# Mutants of a minibinder against a GIY-YIG domain-containing protein

The target is a GIY-YIG domain-containing protein from Flavobacterium columnare, possibly a single domain of it.

Target sequence: MKEKIKEISSQFEIAIKKFEEENISSRIKSFEMDCNKLNFDFDNIDICEDPYFKEMFDELKLVTDYPTVYWFEFDTNKHSSEYLFNIFKNYKENITKRNPPAIYKYFRNTNILYIGKSKSCLWGRLLLHLGFHRDKHSQGLILNEWAHNIDLKLKFSYCVFNREMVDLIALYELKLAQNNKPLIGKHQ

Starting binder sequence: SRERRREFRRFLRELGIGGEEAKELMRRFFRGEVSLSEVREILKSLTSREFYEFYLLGEDYFEDEER

Co-folded model of the target and the binder:
């Protein structure tokens, strides 16, 4: 057992050192997302082929095999944290067929809407957040159901990790959430 | 969960003759023998939504086989 613990520590050290050889900015990409472009009727739409969203999804498909950490940002000059929190809270209180993320009792002053991770297939994880899925159990923001009519614009950003770091991204997500206090989601 | 495992088996049955091939392909992915991009290319007849549902159900299903 002691030798296995030491081996695991060494593997993480090597993986992190390799990750640090590249500039972090080269690993981060962002897309602007106008939530007014989301179609409420998810059953009849392949969002990955929608003219507005296709370029973003084509780029996300290039990183299908890599672990990622991602986040959504909003402009607090256009929508206050309290305003968005209350809209989402009301949506969550009235929904029965979806699984939106947990929220604290009170909003937090932040420009970060949500922080998440994906071991693989980030483009698929994004489908859940946009609301384009049939699975009632999978957790997602479900933006097409509450954000499409309030002029909400989001900046979606993601960081691509090396494949050997797949077990570390949960810690990155946790620490980012602890430091940035996203409006939606309980990270522990 | 039992419900998620039933959903995976139901999904495979709906794929018909290709269901066992798709299951084995996903098993190979979780063993590290093929990439998810390779699985997507082989299963390109699935829509994006169908493929991701398959991936999520498979992840839950094969997690119980790990030791």
């Amino acid at each position: 057992m002691k030798e296995k613990i030491k081996e695991i520590s060494s593997q993480f050290e090597i993986a992190i050192k390799k990750f640090e050889e590249e500039n972090i900015s080269s690993r981060i990409k962002s897309f602007e997302m106008d939530c007014n472009k989301l179609n409420f009727d998810f059953d009849n739409i392949d969002i990955c082929e929608d003219p507005y969203f296709k370029e973003m999804f084509d780029e996300l498909k290039l990183v299908t095999d890599y672990p990622t950490v991602y986040w959504f940002e909003f402009d607090t000059n256009k929508h206050s944290s309290e305003y968005l929190f209350n809209i989402f809270k009301n949506y969550k209180e009235n929904i029965t067929k979806r699984n939106p993320p947990a929220i604290y009792k009170y909003f937090r002053n932040t420009n970060i809407l949500y922080i998440g991770k994906s071991k693989s297939c980030l483009w698929g994880r994004l489908l859940l957040h946009l609301g384009f899925h049939r699975d009632k159990h999978s957790q997602g923001l479900i933006l097409n159901e509450w954000a499409h009519n309030i002029d909400l614009k989001l900046k979606f950003s993601y960081c691509v990790f090396n494949r050997e770091m797949v077990d570390l991204i949960a810690l990155y997500e946790l620490k980012l959430a602890q430091n940035n206090k996203p409006l939606i989601g309980k990270h522990q | 969960s039992r419900e998620r495992r039933r959903e995976f088996r139901r999904f495979l049955r709906e794929l018909g003759i290709g269901g066992e091939e798709a299951k084995e392909l996903m098993r190979r992915f979780f063993r590290g023998e093929v990439s998810l991009s390779e699985v997507r290319e082989i299963l390109k007849s699935l829509t994006s939504r169908e493929f991701y549902e398959f991936y999520l159900l498979g992840e839950d299903y094969f997690e119980d086989e790990e030791r």

All structures and changes in binding described here are computed predictions, not measurements.

## 1. Phe29Tyr and Phe51His

Mutating the starting binder with Phe29Tyr in helix 2 and Phe51His in helix 4 is predicted to be severely damaging. Phe29 only grazes target Ser120, while Phe51 rests against target Trp123. A smaller, more polar histidine may cover that tryptophan poorly, but the mutant cannot be placed reliably on the target, and either mutation could be responsible.

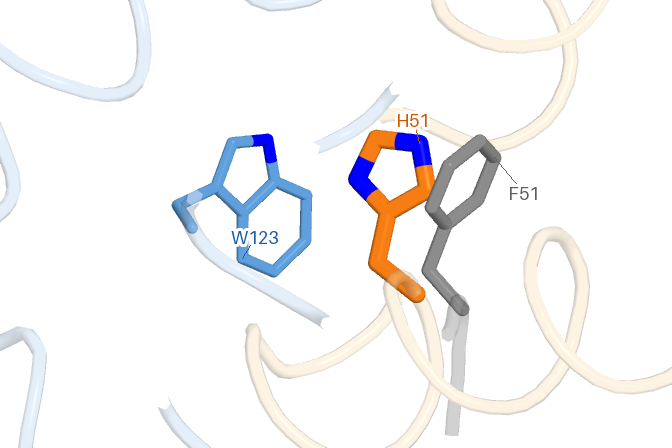
Phe51His beside target Trp123, with the old side chain gray, the new one orange and target residues blue. These views use one predicted model apiece and draw its polar contacts as dashes; the text counts only contacts that most of the models share.

## 2. Ser48Leu and Arg49Pro

With Ser48Leu and Arg49Pro, both in helix 4, the binder ranks far worse. Ser48 lies against target Cys48 and Trp123. Arg49 hydrogen-bonds to the backbone of target Phe42 and Asp43, forms a salt bridge with Asp43 and touches His133. No dependable complex emerges. Proline cannot supply those bonds and may distort the helix, while leucine may crowd its site.

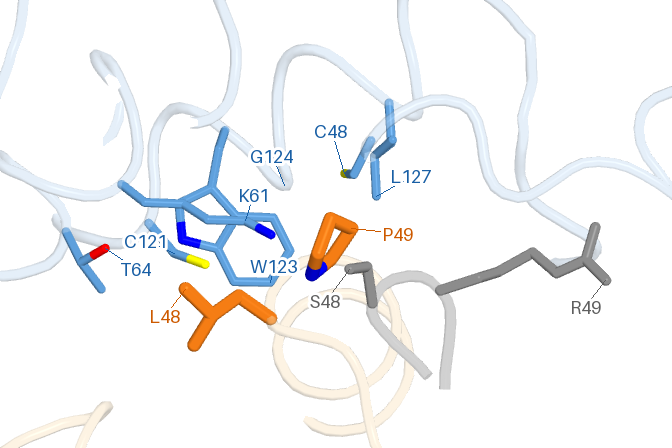
Ser48Leu and Arg49Pro, overlaid on the earlier design's pose, near target Cys48, Lys61, Trp123 and Gly124.

## 3. Tyr52Ile and Tyr55Ser

The predicted effect of Tyr52Ile with Tyr55Ser, in binder helix 4, is strongly negative. Tyr52 sits against target Cys121, Gly124, Arg125 and Leu128, whereas Tyr55 just brushes Ser120. The mutant's position is uncertain. Removing both rings plausibly leaves this surface poorly covered, although the two mutations cannot be separated.

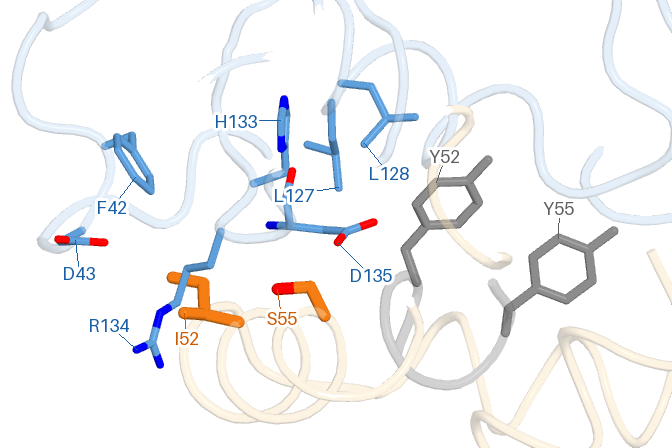
Tyr52Ile and Tyr55Ser, superposed on the earlier design's pose, near target Leu127, Leu128 and His133.

## 4. Ser48Asn and Leu56Lys

Together, Ser48Asn and Leu56Lys in binder helix 4 are predicted to boost binding. Asn48 keeps serine's contacts with target Cys48 and Trp123 and adds hydrogen bonds to Asp46 and Lys61. An amide both donates and accepts hydrogen bonds, which suits this pair of opposite charges.

Lys56 gives up leucine's contact with target Leu128 and only skims Ser138, and binder Glu3 loses its hydrogen bond to target His137. Asn48 is thus the likelier source of the gain, though it is not tested alone. Both mutations are carried forward.

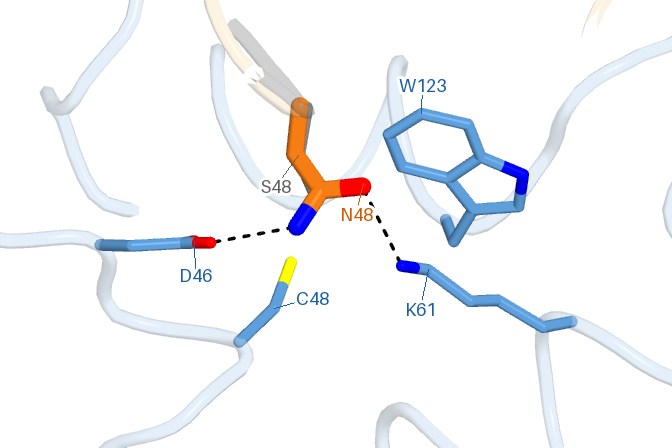
Ser48Asn with target Asp46, Cys48, Lys61 and Trp123.

## 5. Phe29Met and Tyr52Leu

Combining Phe29Met in helix 2 with Tyr52Leu in helix 4 is predicted to be very harmful. In the best design so far, Phe29 hardly reaches target Ser120, while Tyr52 contacts target Cys121, Gly124, Arg125 and His133. The model finds no convincing placement for the mutant. Leucine may be a poor substitute for a flat ring, but Phe29Met could also disturb the binder's own fold.

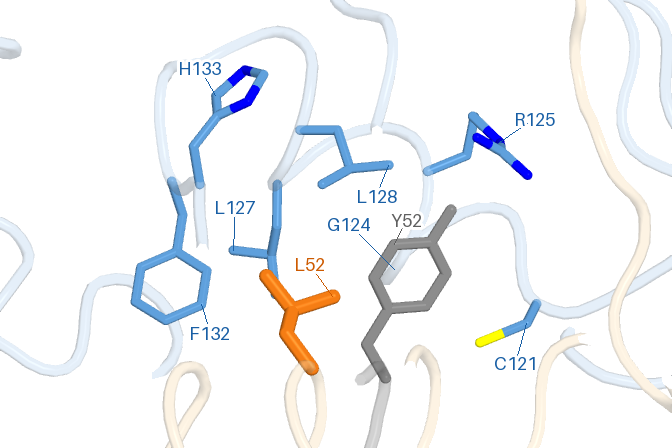
Tyr52Leu among target residues including Cys121, Gly124, Arg125 and His133.

## 6. Ser35Asn and Glu53Ser

The mutant carrying Ser35Asn, in the loop before helix 3, and Glu53Ser, in helix 4, ranks better than the best design so far. Asn35 settles against target Asp65, which serine scarcely reached, and neighboring binder Ser37 gains contact with target Thr64. Glu53 simply leaned on target His133, whereas Ser53 hydrogen-bonds to it, including through a backbone interaction. The short side chain may allow a closer approach. Either site could account for the improvement, and both mutations are kept.

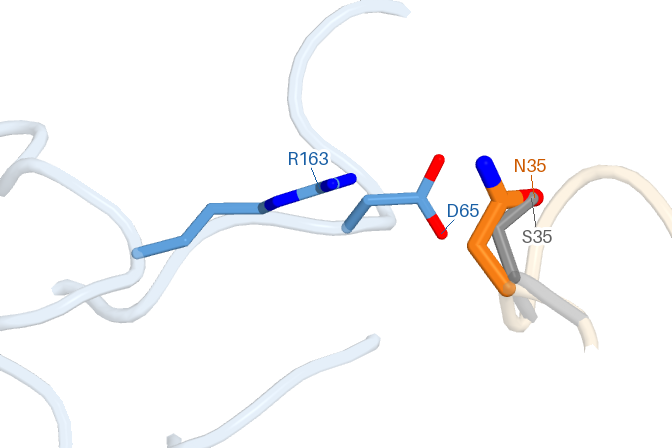
Ser35Asn with target Asp65 and Arg163.

## 7. Asn48Phe

On its own, Asn48Phe in binder helix 4 is predicted to diminish binding sharply. Phenylalanine cannot reproduce asparagine's hydrogen bonds to target Asp46 and Lys61, and the complex is no longer modelled with confidence. Although target Cys48 and Trp123 offer nonpolar contact, the site appears unsuited to a bulky hydrophobic ring.

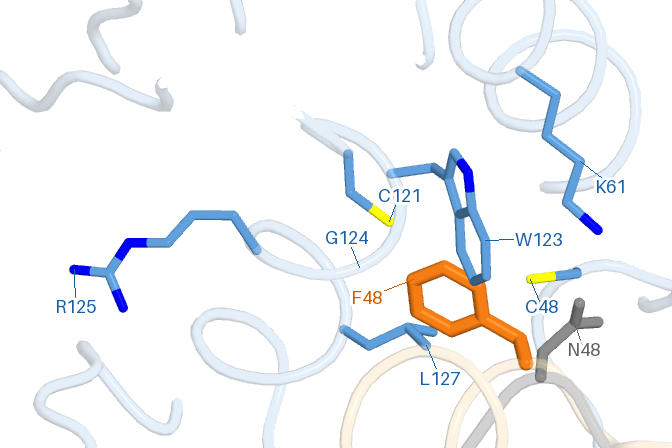
Asn48Phe, overlaid on the earlier design's pose, near target Cys48, Lys61 and Trp123.

## 8. Asn35Ser and Asn48Asp

Asn35Ser in the loop and Asn48Asp in helix 4 are predicted to be tolerated, with about the same rank. Asp48 stays against target Cys48 and Trp123 and forms a salt bridge with Lys61, but brings its negative charge close to Asp46. Attraction and repulsion may roughly cancel.

Ser35 retains only a faint touch on target Asp65. The binder also loses the contacts of Ser37 with target Thr64 and Arg40 with target Trp123, along with Arg49's hydrogen bond to the target Asp43 backbone. Neither mutation is retained.

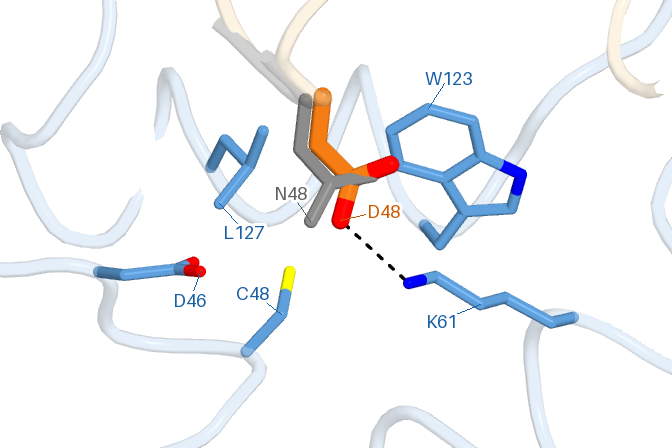
Asn48Asp with target Asp46, Cys48, Lys61, Trp123 and Leu127.

## 9. Tyr52Asp and Tyr55Asn

Introducing Tyr52Asp and Tyr55Asn into helix 4 makes the binder rank far worse. Both tyrosines touch target Cys121 in the best design so far, and Tyr52 extends to Gly124, Arg125 and His133. The mutant has no trustworthy pose. Short polar side chains probably cannot replace this aromatic surface, even with target Arg125 near the new negative charge.

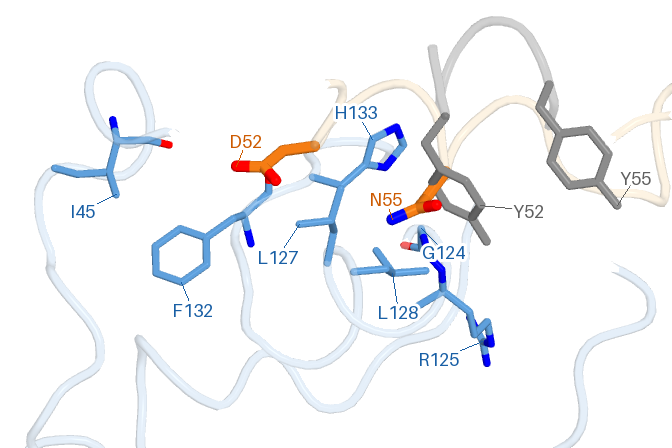
Tyr52Asp and Tyr55Asn, superposed on the earlier design's pose, near target Gly124, Arg125 and His133.

## 10. Asn48Ser and Ser53Glu

For Asn48Ser with Ser53Glu, both in binder helix 4, the predicted effect is strongly negative. They remove the side chains involved in hydrogen bonding to target Asp46, Lys61 and His133, and the docking becomes uncertain. However, the starting binder has both Ser48 and Glu53 and still forms a modelled interface, so the lost bonds may not fully explain the drop.

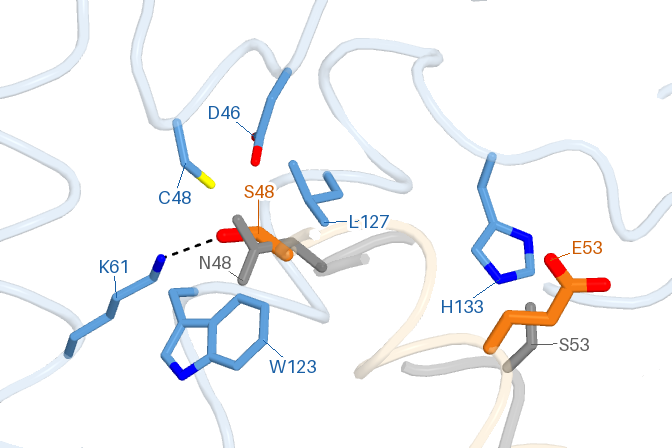
Asn48Ser and Ser53Glu near target Asp46, Lys61, Trp123 and His133.

## 11. Leu36Ser and Tyr55Leu

Leu36Ser in helix 3, paired with Tyr55Leu in helix 4, is predicted to be highly damaging. Leu36 lies against target Thr64 and Cys121 and makes a backbone hydrogen bond with Asp65, while Tyr55 also touches Cys121. No reliable arrangement is found for the mutant. Shrinking both side chains may strip nonpolar cover from around that cysteine.

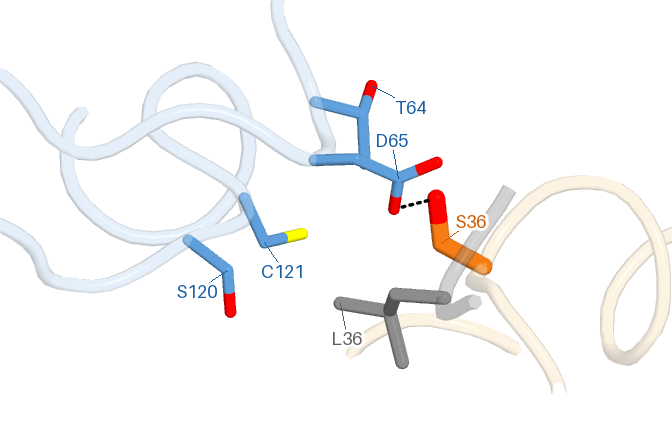
Leu36Ser with target Thr64, Asp65, Ser120 and Cys121.

## 12. Tyr52Trp

The single mutation Tyr52Trp in binder helix 4 ranks far worse. Tryptophan still contacts target Cys121, Gly124 and Arg125, but meets Leu128 in place of His133. Binder Ser37 and Arg40 lose touch with target Thr64 and Trp123, respectively. Binder Arg49 trades a hydrogen bond to the target Ile45 backbone for a salt bridge with Asp43, and binder Asn48 gains contact with target Asp46.

The larger ring seems to shift the surrounding interface. Taken with the isoleucine, leucine and aspartate mutants, this suggests that the site favors tyrosine's particular size and shape.

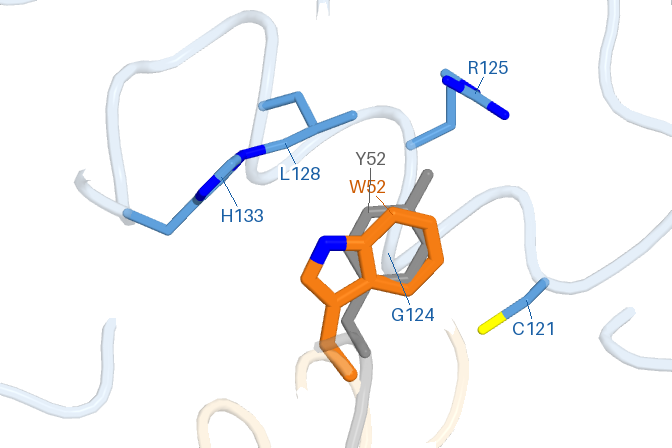
Tyr52Trp with target Cys121, Gly124, Arg125, Leu128 and His133.

## 13. Leu36Val and Asn48Tyr

Leu36Val in helix 3 and Asn48Tyr in helix 4 are jointly predicted to diminish binding greatly. The mutant's placement is unresolved. Valine has less reach than leucine toward target Thr64 and Cys121, and tyrosine puts a large ring where asparagine bridges target Asp46 and Lys61. The earlier phenylalanine mutant suggests that the ring could be enough to cause the loss, leaving valine's effect unknown.

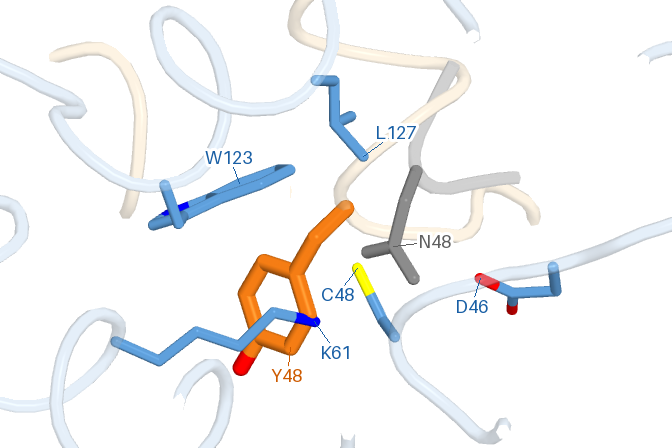
Asn48Tyr, overlaid on the earlier design's pose, near target Asp46, Cys48, Lys61 and Trp123.

## 14. Ser37Arg and Leu46Ala

The mutant with Ser37Arg in helix 3 and Leu46Ala in the following loop ranks far worse. Arg37 preserves the contact with target Thr64 and the backbone hydrogen bond with Asp65, but loses serine's additional hydrogen bond to that aspartate and forms no salt bridge in return. Binder Ser53 loses its backbone hydrogen bond with target His133, while binder Tyr55 gains a hydrogen bond to target Ser120.

Neither leucine nor alanine at binder position 46 consistently touches the target, so any effect there is probably indirect, perhaps through the binder's fold.

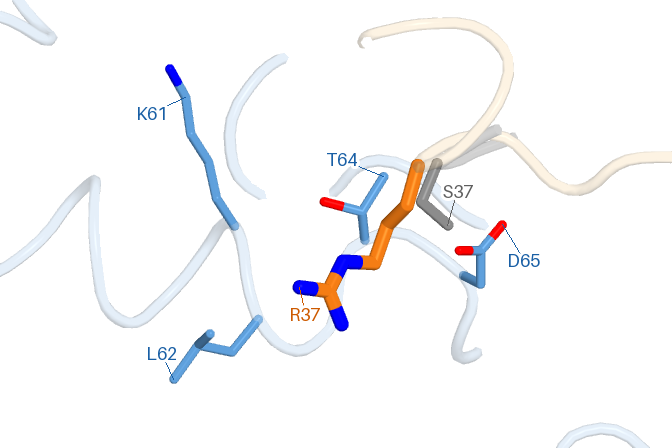
Ser37Arg with target Lys61, Leu62, Thr64 and Asp65.

## 15. Glu59Ile

Glu59Ile, in binder helix 4, is predicted to be advantageous. Neither side chain makes a persistent contact with the target, although binder Tyr55, a helical turn away, now rests against target Ser120. The mutation may adjust how the helix sits, but the contacts offer no clear explanation. It is carried forward.

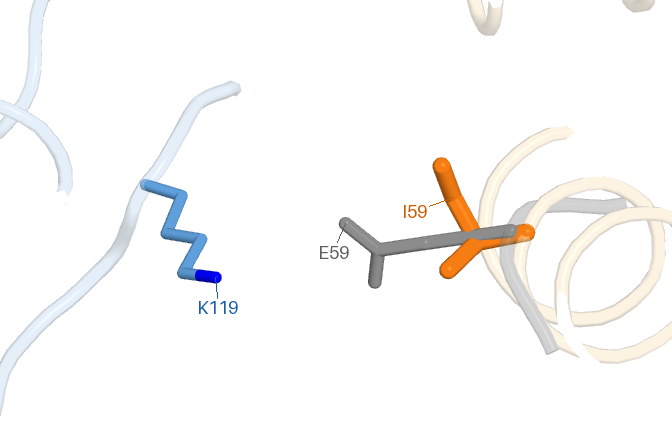
Glu59Ile with target Lys119.

## 16. Asn35Ser and Ser53Glu

Asn35Ser in the loop and Ser53Glu in helix 4 are predicted to be harmful. In the best design so far, Asn35 contacts target Asp65 and also hydrogen-bonds to Arg163, whereas Ser35 merely grazes Asp65. Glu53 makes only slight contact with target His133, without serine's hydrogen bonds. Binder Ser37 loses contact with target Thr64.

Binder Asn48 gains contact with target Asp46, and binder Arg40 no longer sits near the like charge of target Lys61, but these changes apparently do not compensate. Because Asn35Ser was tolerated in mutant 8, position 53 may matter more, though neither mutation is tested alone.

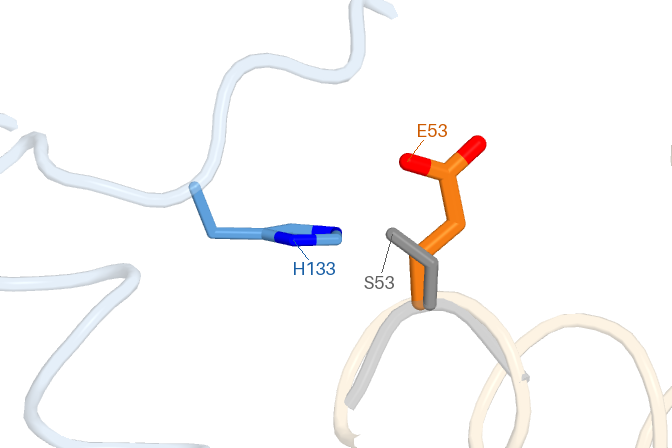
Ser53Glu beside target His133.

## The best design overall

Mutant 15 is the best design and ranks far better than the start, with a confidently predicted interface. It carries Ser35Asn, Ser48Asn, Glu53Ser, Leu56Lys and Glu59Ile.

Final binder sequence: SRERRREFRRFLRELGIGGEEAKELMRRFFRGEVNLSEVREILKSLTNREFYSFYKLGIDYFEDEER

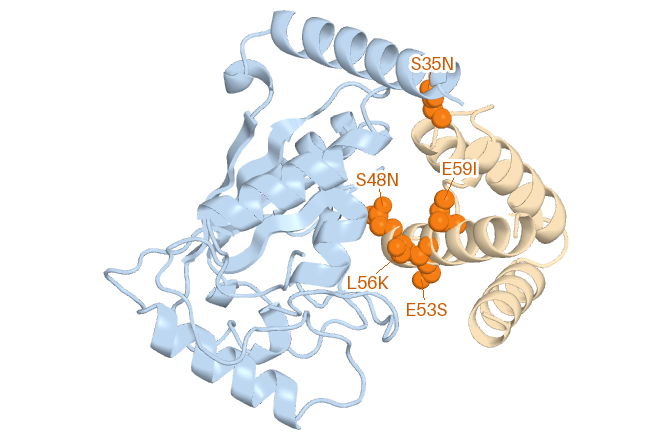
The final complex, with the target pale blue, the binder pale orange and side chains that differ from the start shown as orange spheres.

## What the predictions favor

Binder helix 4 carries most of the interface. The predictions favor tyrosine at position 52, against target Cys121, Gly124, Arg125 and His133. At position 48 they favor a compact polar residue, with asparagine bonding to target Asp46 and Lys61 and aspartate apparently tolerated. At position 53, serine's hydrogen bonds to target His133 appear preferable to glutamate's looser contact.

The best design also keeps Arg49 bonded to the target backbone at Phe42, Asp43, Ile45 and Phe132, Phe51 against target Trp123, and Tyr55 against target Ser120 and Cys121. Around target Thr64 and Asp65, it uses polar Asn35, hydrophobic Leu36 and small, hydrogen-bonding Ser37. These positions were only changed in pairs, so their individual requirements are less certain. Binder Arg4 adds an untested salt bridge to target Asp135, and isoleucine is favored over glutamate at position 59 without a steady contact.

The clearest things to avoid are a bulky ring at binder position 48 and replacement of Tyr52, even by another aromatic residue. The paired mutants also caution against proline at 49, arginine at 37 and smaller side chains at 36, 51 and 55.